# Tuning an antibody Fv against Lupus La protein

The surface in question on Lupus La protein, an RNA-binding protein, spanned a long, highly charged helix, the neighbouring strands and several loops. All structures and binding outcomes here were computed, and none was measured.

Target: MRGSHHHHHHGSLEEKIGCLLKFSGDLDDQTCREDLHILFSNHGEIKWIDFVRGAKEGIILFKEKAKEALGKAKDANNGNLQLRNKEVTWEVLEGEVEKEALKKIIEDQQESLNKWKSKGR

Starting Fv: VH: QVQLVQSGAEVKKPGASVKVSCRASGYKFNVYDISWVRQAPGQGLEWMGWINPDSGGTDYSQKLQGRVTMTTDTSTNTVYMELRTLQSDDTAVYYCARESIPDDFYFDFFYMDVWGQGTTVTVSS VL: DVVMTQSPLSLPVTLGQPASISCRSSQSLVSSLGRSYLNWFQQGPGQSPRRLIYKALYQASGVPDRFSGSGSGTDFTLKISRVEAEDVGVYYCMQDFPERDTFGGGTKVEIK

Predicted starting complex, target first:
């Protein structure tokens, strides 16, 4: 299991380019991560959602390109993709904003891996 | 779809051993660790240890070190927990629980996301 | 070992009212990146535990909206915004960082 698996850090970075979708708005206070899973059901596999209840913005990491998932979800919802009947701004991240967001995600991945390995796993 | 199914209830005398099985289905067995947790009557949850079915690696709680052994059988997708030198205070419900392991795409990393139904072990003279 | 202390031990509640459960750890559960590795589990009568909250704040999949977690470091809270009959049972906190997993002693929630 352990061995020569340094590759999963390197390969993960390249595979995450174009996979981040930011959402923001005057979100309902009850909006939760499950709402996003439901909304994107059958439109793109979600790997992670950075959002806690009460926040007015968050980031979704898709397994594949976020533009494709967003397009499919909008098509299924007549072009208007809402959360709990509230308007939402959707932005596929790119450029420096994308790079900064990916850096934080990679740090979270590395921390989880370090924690797991520190337990002799 | 994802399930952990445990072996049936056991009644043992002090000094005996018990071996509880936990059969996994609906997922790739060797990708996830299995933890064991026990609960004495009217008491809280007590972590016993974990096993990595891929490597065979284990770690056990300090309290149980030397008395517990966890093993796997990859041909049947089954984890075993054996507790030796049983005493009356080992009377409990024994649970297995699945844990996520990190990989290149893990982000919802949680311990104990799926639990077995529990196995009652009674130790009495 | 990291000692987890819950309060109260027993919590009689009225249907439709909020409930709050406290958990305190003997050591900080905060990683170098600011994540607190505190989990909450619910165990209904005669049932296996199920996960509610992980990393102190994050609701597990399929968990009703009325459950939320808060806190960081050593002091944590589980809140139920409006208690329902199905919420009876025992609630446990658990740490999985920095050391071997340890559970709190549990908080029994009953409808009064």
């Amino acid at each position: 299991m352990r061995g020569s698996h340094h590759h999963h850090h390197h390969g993960s970075l390249e595979e995450k380019i174009g996979c981040l979708l930011k959402f923001s708005g005057d979100l309902d206070d009850q909006t939760c991560r499950e709402d996003l899973h439901i909304l994107f059901s059958n439109h793109g596999e979600i790997k992670w959602i950075d959002f806690v209840r009460g926040a007015k913005e968050g980031i979704i990491l898709f397994k594949e390109k976020a533009k494709e998932a967003l397009g499919k979800a909008k098509d299924a919802n007549n072009g208007n993709l809402q959360l709990r009947n509230k308007e939402v701004t959707w932005e596929v991240l790119e450029g420096e904003v994308e790079k900064e967001a990916l850096k934080k995600i990679i740090e979270d991945q590395q921390e989880s891996l370090n924690k797991w390995k520190s337990k002799g796993r | 779809q994802v399930q952990l199914v445990q072996s049936g209830a056991e009644v043992k005398k002090p000094g005996a051993s018990v071996k509880v099985s936990c059969r996994a289905s609906g997922y790739k067995f060797n990708v996830y660790d299995i933890s064991w947790v026990r609960q004495a009557p009217g008491q809280g949850l007590e972590w016993m240890g974990w096993i990595n079915p891929d490597s065979g690696g284990t770690d056990y709680s300090q309290k149980l070190q030397g008395r517990v052994t966890m093993t796997t059988d990859t041909s049947t997708n089954t984890v075993y927990m054996e507790l030796r030198t049983l005493q009356s205070d080992d009377t409990a419900v024994y649970y297995c629980a699945r844990e996520s392991i990190p990989d290149d795409f893990y982000f919802d990393f949680f311990y104990m996301d799926v639990w077995g139904q529990g196995t009652t072990v009674t130790v009495s003279s | 070992d990291v000692v987890m202390t819950q309060s109260p031990l027993s919590l009689p509640v009225t249907l439709g009212q909020p409930a709050s459960i406290s958990c305190r750890s003997s050591q900080s559960l905060v990683s170098s990146l600011g994540r607190s590795y505190l989990n909450w589990f619910q165990q209904g009568p005669g049932q296996s535990p199920r996960r509610l909250i992980y990393k102190a704040l994050y609701q597990a999949s399929g968990v009703p909206d009325r459950f939320s977690g808060s806190g960081s470091g050593t002091d944590f809270t589980l809140k139920i915004s409006r208690v329902e009959a199905e919420d009876v049972g025992v609630y446990y906190c658990m740490q999985d960082f920095p050391e071997r997993d340890t559970f709190g002693g549990g908080t029994k929630v009953e409808i009064k």

Binder residues carry H: (heavy) or L: (light) and are numbered sequentially along each chain, while target residues have no prefix. The starting Fv could not be placed reliably on the target.

## Step 1

Introducing lysine in place of H:Tyr111, glutamate in place of L:Tyr58 and glycine in place of L:Asp96 gave a decline in predicted binding. Neither design had a dependable pose, so contacts could not explain it. The start was retained.

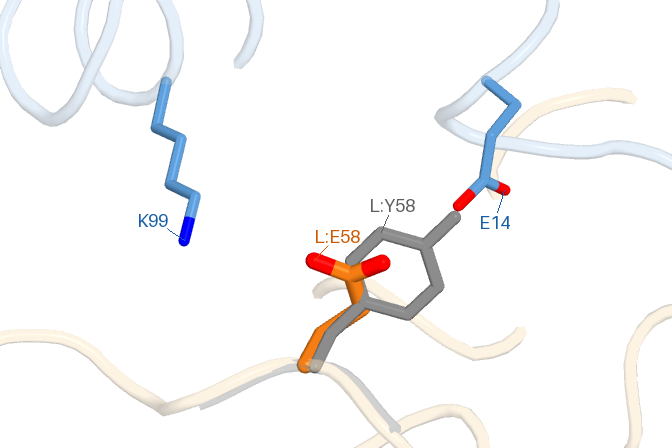
Glutamate in place of L:Tyr58 with Glu14 and Lys99, the old binder overlaid on the new pose (old side chain gray, new orange, target blue). The close-ups each come from a single predicted structure, whose polar contacts are dashed; the discussion ignores those that don't recur across predictions.

## Step 2

Predicted binding with asparagine in place of L:Arg35 was better than that of the start. A defined pose emerged, with this CDR-L1 asparagine hydrogen bonding to Asp108 and Glu111 on the helix. Arginine might seem the natural partner for two acids, but the short amide probably fitted better. The mutation was kept.

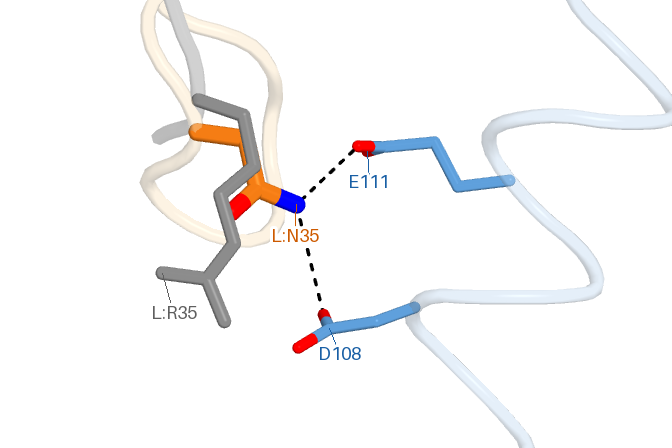
Asparagine in place of L:Arg35, with Asp108 and Glu111.

## Step 3

Let's talk about histidine in place of H:Phe105, serine in place of H:Asp108 and tyrosine in place of L:Asn35. They hurt predicted binding badly and were discarded. Both heavy-chain residues had grazed Trp48, and the asparagine had bonded to Asp108 and Glu111. No reliable pose remained, and no single mutation could be blamed.

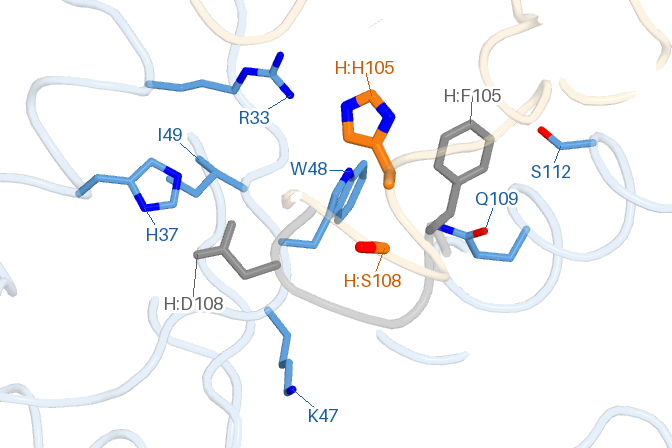
Histidine and serine in place of H:Phe105 and H:Asp108, overlaid on the earlier pose with Arg33, Trp48 and Gln109.

## Step 4

Introducing glutamate in place of H:Gly57 and leucine in place of H:Asp103 brought a decline in modelled binding, so neither stayed. The originals had only brushed Gly120 and His7, respectively, which hardly explained why the pose became uncertain.

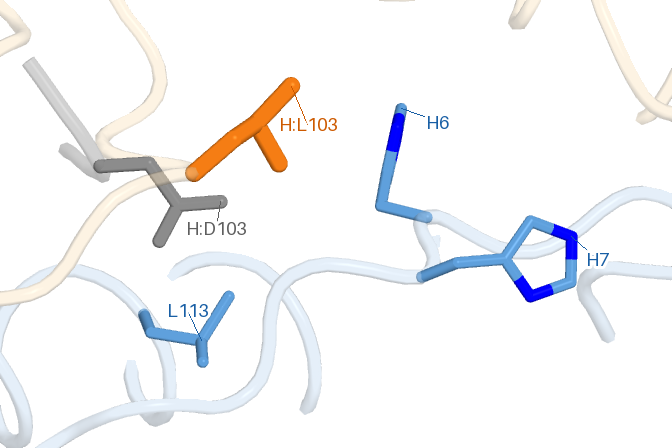
Leucine in place of H:Asp103, with His6, His7 and Leu113.

## Step 5

Computed binding with arginine in place of each of H:Ser35, L:Ser32 and L:Tyr54 was worse than that of the best design so far. L:Tyr54 had hydrogen bonded to Arg33, L:Ser32 had skimmed Glu111, and H:Ser35 had lacked a steady partner. The variant had no trustworthy pose and was dropped. Repulsion from Arg33 may have contributed.

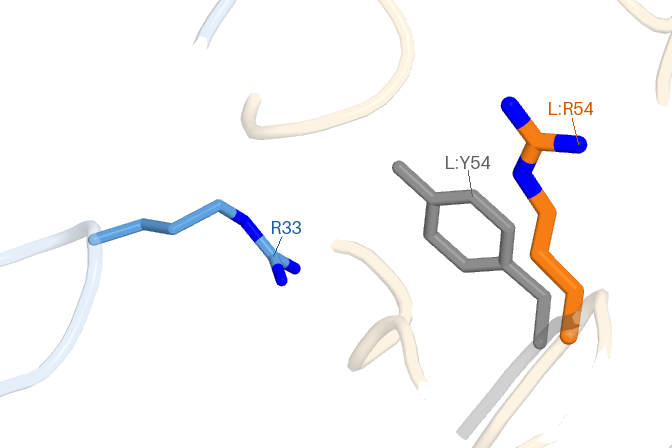
Arginine in place of L:Tyr54, with Arg33.

## Step 6

Consider glycine in place of L:Leu57. It left predicted binding about the same and was not adopted. The CDR-L2 leucine had rested against Val52, whereas glycine only grazed Val52 and Arg53, and H:Pro102 lost its packing against Trp116. Apparently the leucine side chain was dispensable.

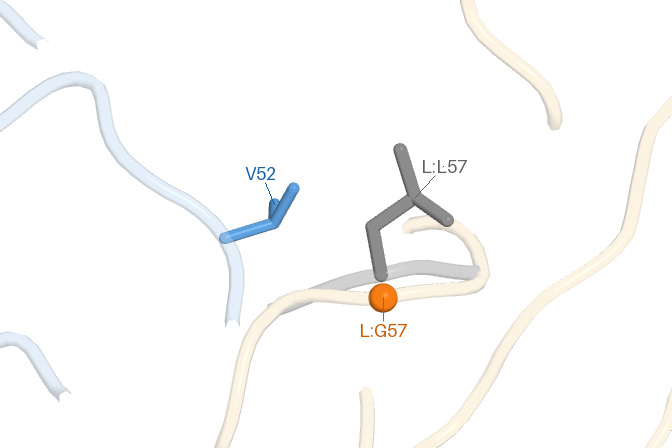
Glycine in place of L:Leu57, with Val52.

## Step 7

Introducing leucine in place of H:Phe109 produced no real shift in predicted binding, and phenylalanine stayed. Neither residue held a steady contact from this CDR-H3 position. New packing between H:Phe105 and Ile106 brought no evident benefit.

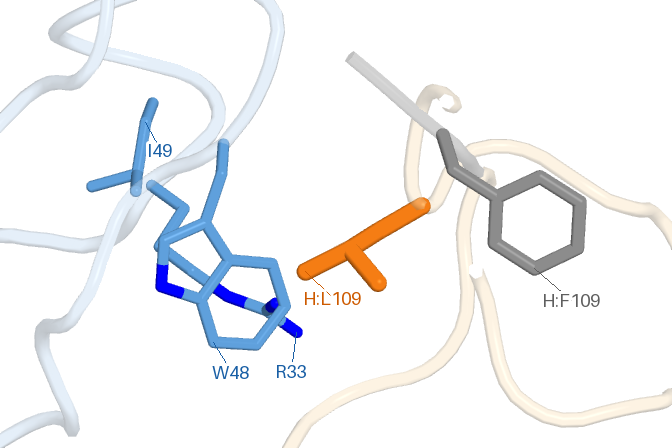
Leucine in place of H:Phe109, with Arg33, Trp48 and Ile49.

## Step 8

Modelled binding with lysine in place of H:Tyr106 and leucine in place of L:Tyr37 was far worse than that of the best design so far. H:Tyr106 had lightly touched Lys47 and Gln109, while L:Tyr37 had hydrogen bonded to Glu111 and lain against Glu111 and Lys115. Those richer contacts made L:Tyr37 the likelier loss, though the pair could not prove it. The variant lacked a clear pose and was set aside.

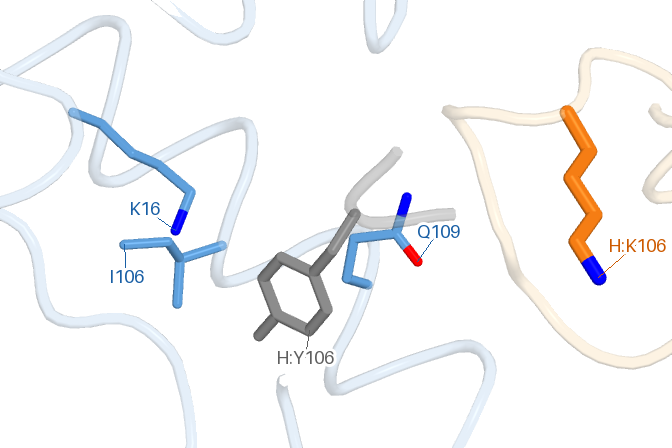
Lysine in place of H:Tyr106, overlaid on the earlier pose with Lys16, Ile106 and Gln109.

## Step 9

Let's talk about glutamine in place of L:Lys55. It hurt predicted binding and was dropped. The CDR-L2 lysine had only brushed Ser112, too little to explain the unsettled pose that followed. Its charge may have complemented the helix's acids at a distance.

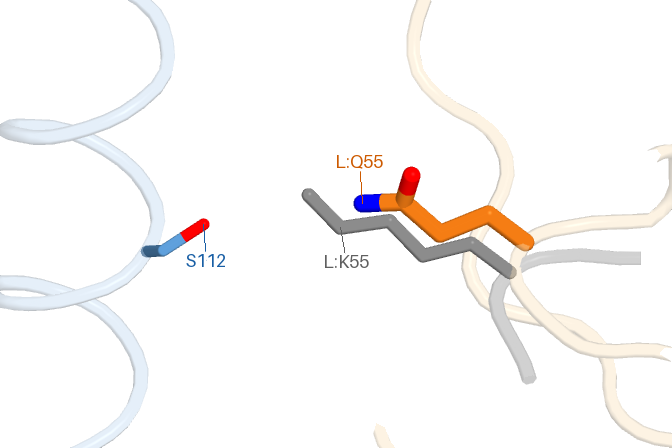
Glutamine in place of L:Lys55, with Ser112.

## Step 10

Introducing lysine in place of H:Asp59 and histidine in place of L:Ser31 led to a decline in computed binding, and both were discarded. The aspartate had made no lasting contact, but the serine had hydrogen bonded to Glu111. Histidine may have been too bulky there, although the variant offered no dependable pose to check.

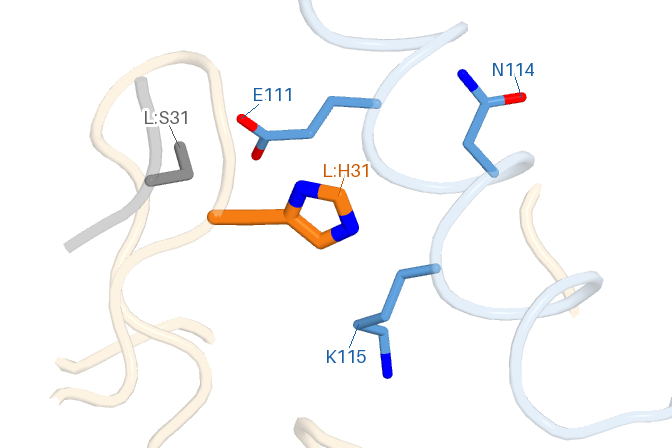
Histidine in place of L:Ser31, with Glu111, Asn114 and Lys115.

## Step 11

Predicted binding with aspartate in place of L:Tyr37 was far worse than that of the best design so far. The Fv could no longer be placed reliably. Aspartate removed the ring that had lain against Glu111 and Lys115, and presumably set a repelling charge where the hydroxyl had bonded to Glu111. Tyrosine stayed.

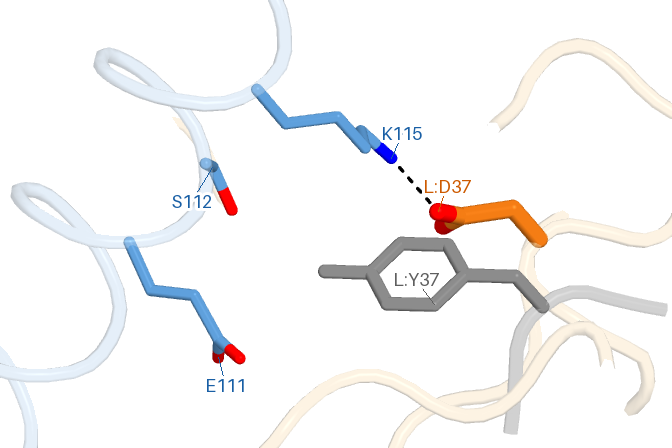
Aspartate in place of L:Tyr37, with Glu111, Ser112 and Lys115.

## Step 12

Take valine in place of L:Ser31, tyrosine in place of L:Ser32 and glutamine in place of L:Leu33. Together they hurt modelled binding and were not kept. Valine traded serine's hydrogen bond to Glu111 for packing. The other two gained backbone hydrogen bonds to Glu111, and glutamine preserved leucine's packing against Glu107 and Glu111.

Losses elsewhere seemed to outweigh this: L:Asn35 no longer bonded to Asp108, nor L:Tyr58 to Asp50, and L:Tyr37 stopped packing against Glu111.

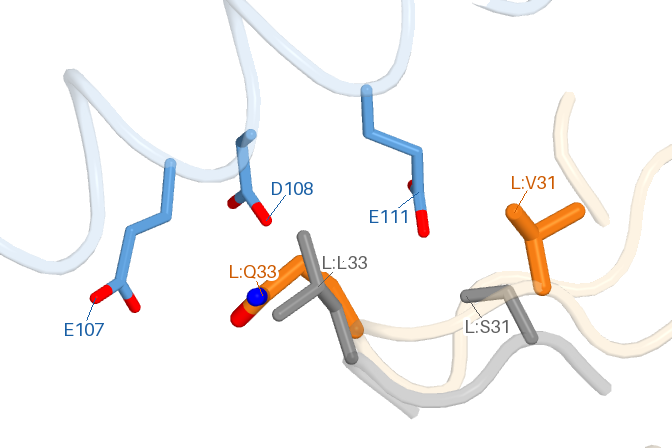
Glutamine and valine in place of L:Leu33 and L:Ser31, with Glu107, Asp108 and Glu111.

## Step 13

Introducing threonine in place of L:Lys55 and tryptophan in place of L:Glu99 gave a steep decline in predicted binding, so neither was retained. The originals had merely skimmed Ser112 and Lys119, respectively, yet no convincing pose survived. Such light contacts did not account for the size of the drop.

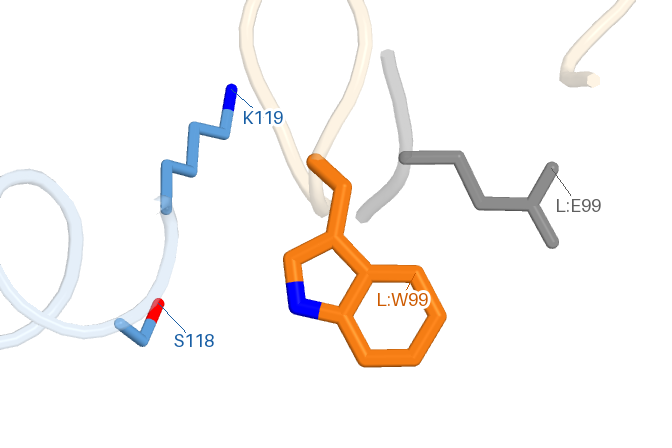
Tryptophan in place of L:Glu99, overlaid on the earlier pose with Ser118 and Lys119.

## Step 14

Computed binding with leucine in place of H:Asp103 and aspartate in place of L:Gln59 was better than that of the best design so far, and both were carried forward. Leucine gave up a faint contact with His7. L:Asp59 kept the backbone hydrogen bond to Arg33 but lost glutamine's bond to Arg53, and H:Pro102 came away from Trp116. These losses did not explain the gain, though an acid near two arginines may have helped.

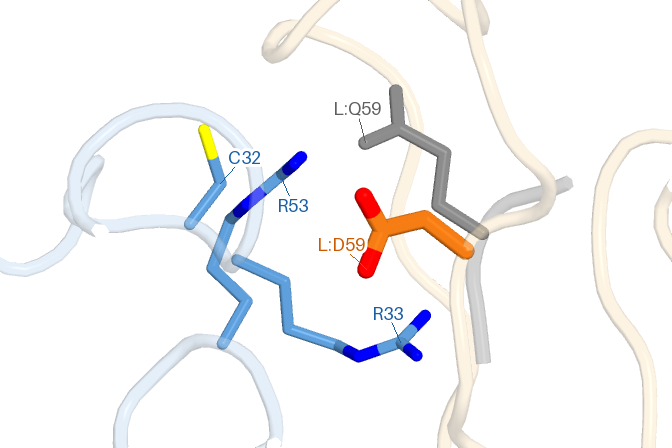
Aspartate in place of L:Gln59, with Cys32, Arg33 and Arg53.

## Step 15

Let's talk about proline in place of H:Ile101 and alanine in place of L:Asp59. They helped predicted binding and were kept. The pose shifted, and proline settled against Trp116, where isoleucine had made no steady contact. Alanine retained the backbone bond to Arg33 and added packing against Arg53. H:Pro102 also regained Trp116, and H:Asp33 packed against Arg121. Proline rings sit well on aromatic faces, but either mutation could have driven the gain.

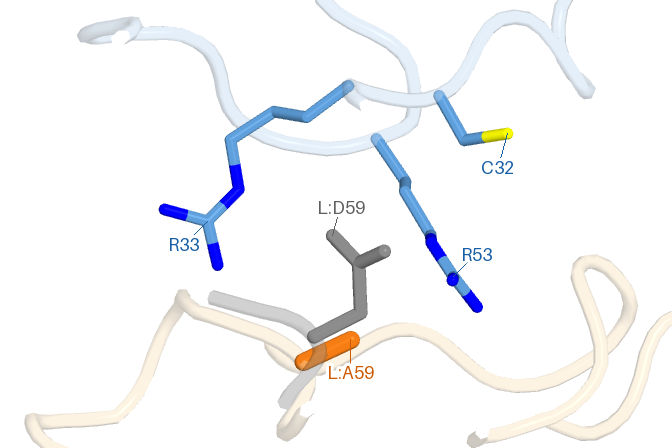
Alanine in place of L:Asp59, with Cys32, Arg33 and Arg53.

## Step 16

Introducing glutamate in place of L:Tyr37 caused a large decline in modelled binding, so tyrosine stayed. Glutamate still lay against Lys115 and formed a salt bridge with it, but put a like charge beside Glu111, tyrosine's hydrogen-bond partner. L:Ser32 and L:Leu33 gained bonds to Glu111, while L:Asn35 lost Asp108, and both H:Asp108 and L:Tyr58 lost their packing against Trp48. As with aspartate, repulsion and the missing ring were the likely costs.

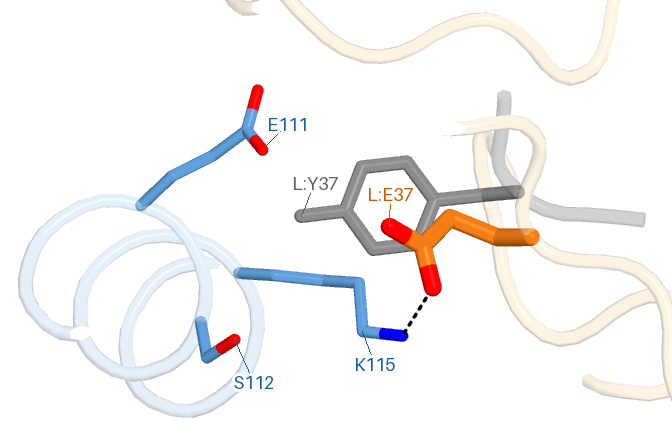
Glutamate in place of L:Tyr37, with Glu111, Ser112 and Lys115.

## Step 17

Predicted binding with glycine in place of both H:Phe105 and L:Leu57, and alanine in place of L:Pro98, was better than that of the best design so far. All three were kept. H:Gly105 grazed Lys47 as phenylalanine had, and L:Gly57 loosened the contact with Val52. L:Ala98 made a backbone hydrogen bond to Lys119, where proline had lacked a partner.

H:Phe109 now met Ser112, and Lys115 exchanged packing with L:Phe97 for a backbone bond with L:Asp96. Freeing the CDR-L3 backbone may have helped, but that mutation was never tested alone.

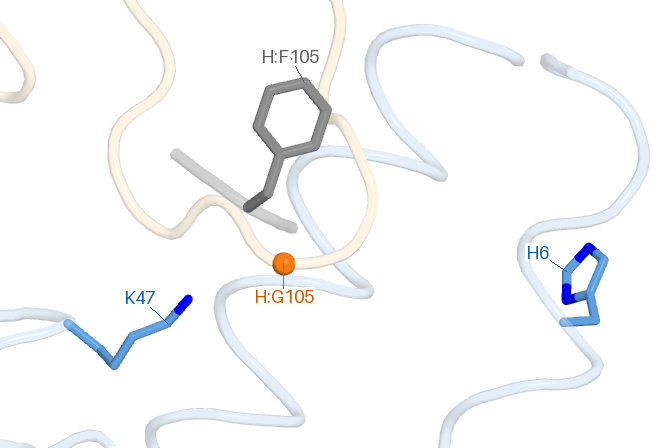
Glycine in place of H:Phe105, with His6 and Lys47.

## The resulting design and what the target wants

Step 17 gave the overall best design, predicted to bind far better than the start. Its changed residues were H:Pro101, H:Leu103, H:Gly105, L:Asn35, L:Gly57, L:Ala59 and L:Ala98.

Final Fv: VH: QVQLVQSGAEVKKPGASVKVSCRASGYKFNVYDISWVRQAPGQGLEWMGWINPDSGGTDYSQKLQGRVTMTTDTSTNTVYMELRTLQSDDTAVYYCARESPPLDGYFDFFYMDVWGQGTTVTVSS VL: DVVMTQSPLSLPVTLGQPASISCRSSQSLVSSLGNSYLNWFQQGPGQSPRRLIYKAGYAASGVPDRFSGSGSGTDFTLKISRVEAEDVGVYYCMQDFAERDTFGGGTKVEIK

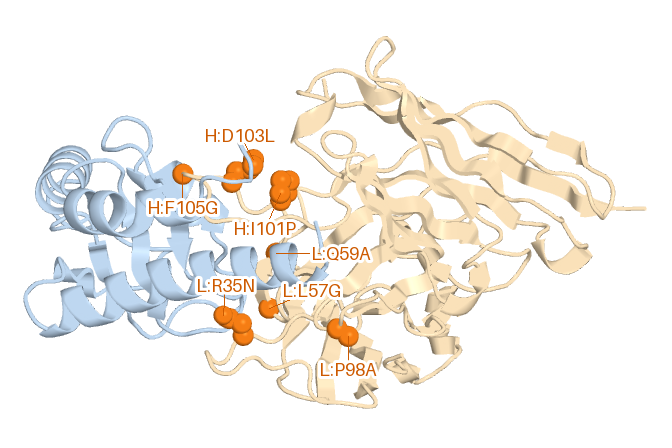
The final complex, with the target pale blue, the binder pale orange and side chains that differ from the start as orange spheres.

The predictions favor neutral hydrogen-bond donors facing the helix's Asp108 and Glu111: compact ones at L:Ser31 and L:Asn35, and an aromatic one at L:Tyr37. Farther along, they favor H:Pro101 and H:Pro102 against Trp116, and acids opposite the basic residues, with L:Asp96 at Lys115, L:Asp101 at Lys119, and H:Asp33 and H:Glu99 at Arg121.

Over the strands, the favored design placed the rings of H:Phe107 and L:Tyr58 against Trp48. Nearby, H:Asp108 and L:Tyr54 engaged Arg33, and the small L:Ala59 lay against Arg53. Most of these positions were never varied alone, so their individual worth is inferred.

Above all, the predictions argue against an acid in place of L:Tyr37, even one that gains a salt bridge. They also favor keeping L:Lys55 despite its slight contact, and avoiding arginine in place of L:Asn35 despite the acidic surface opposite.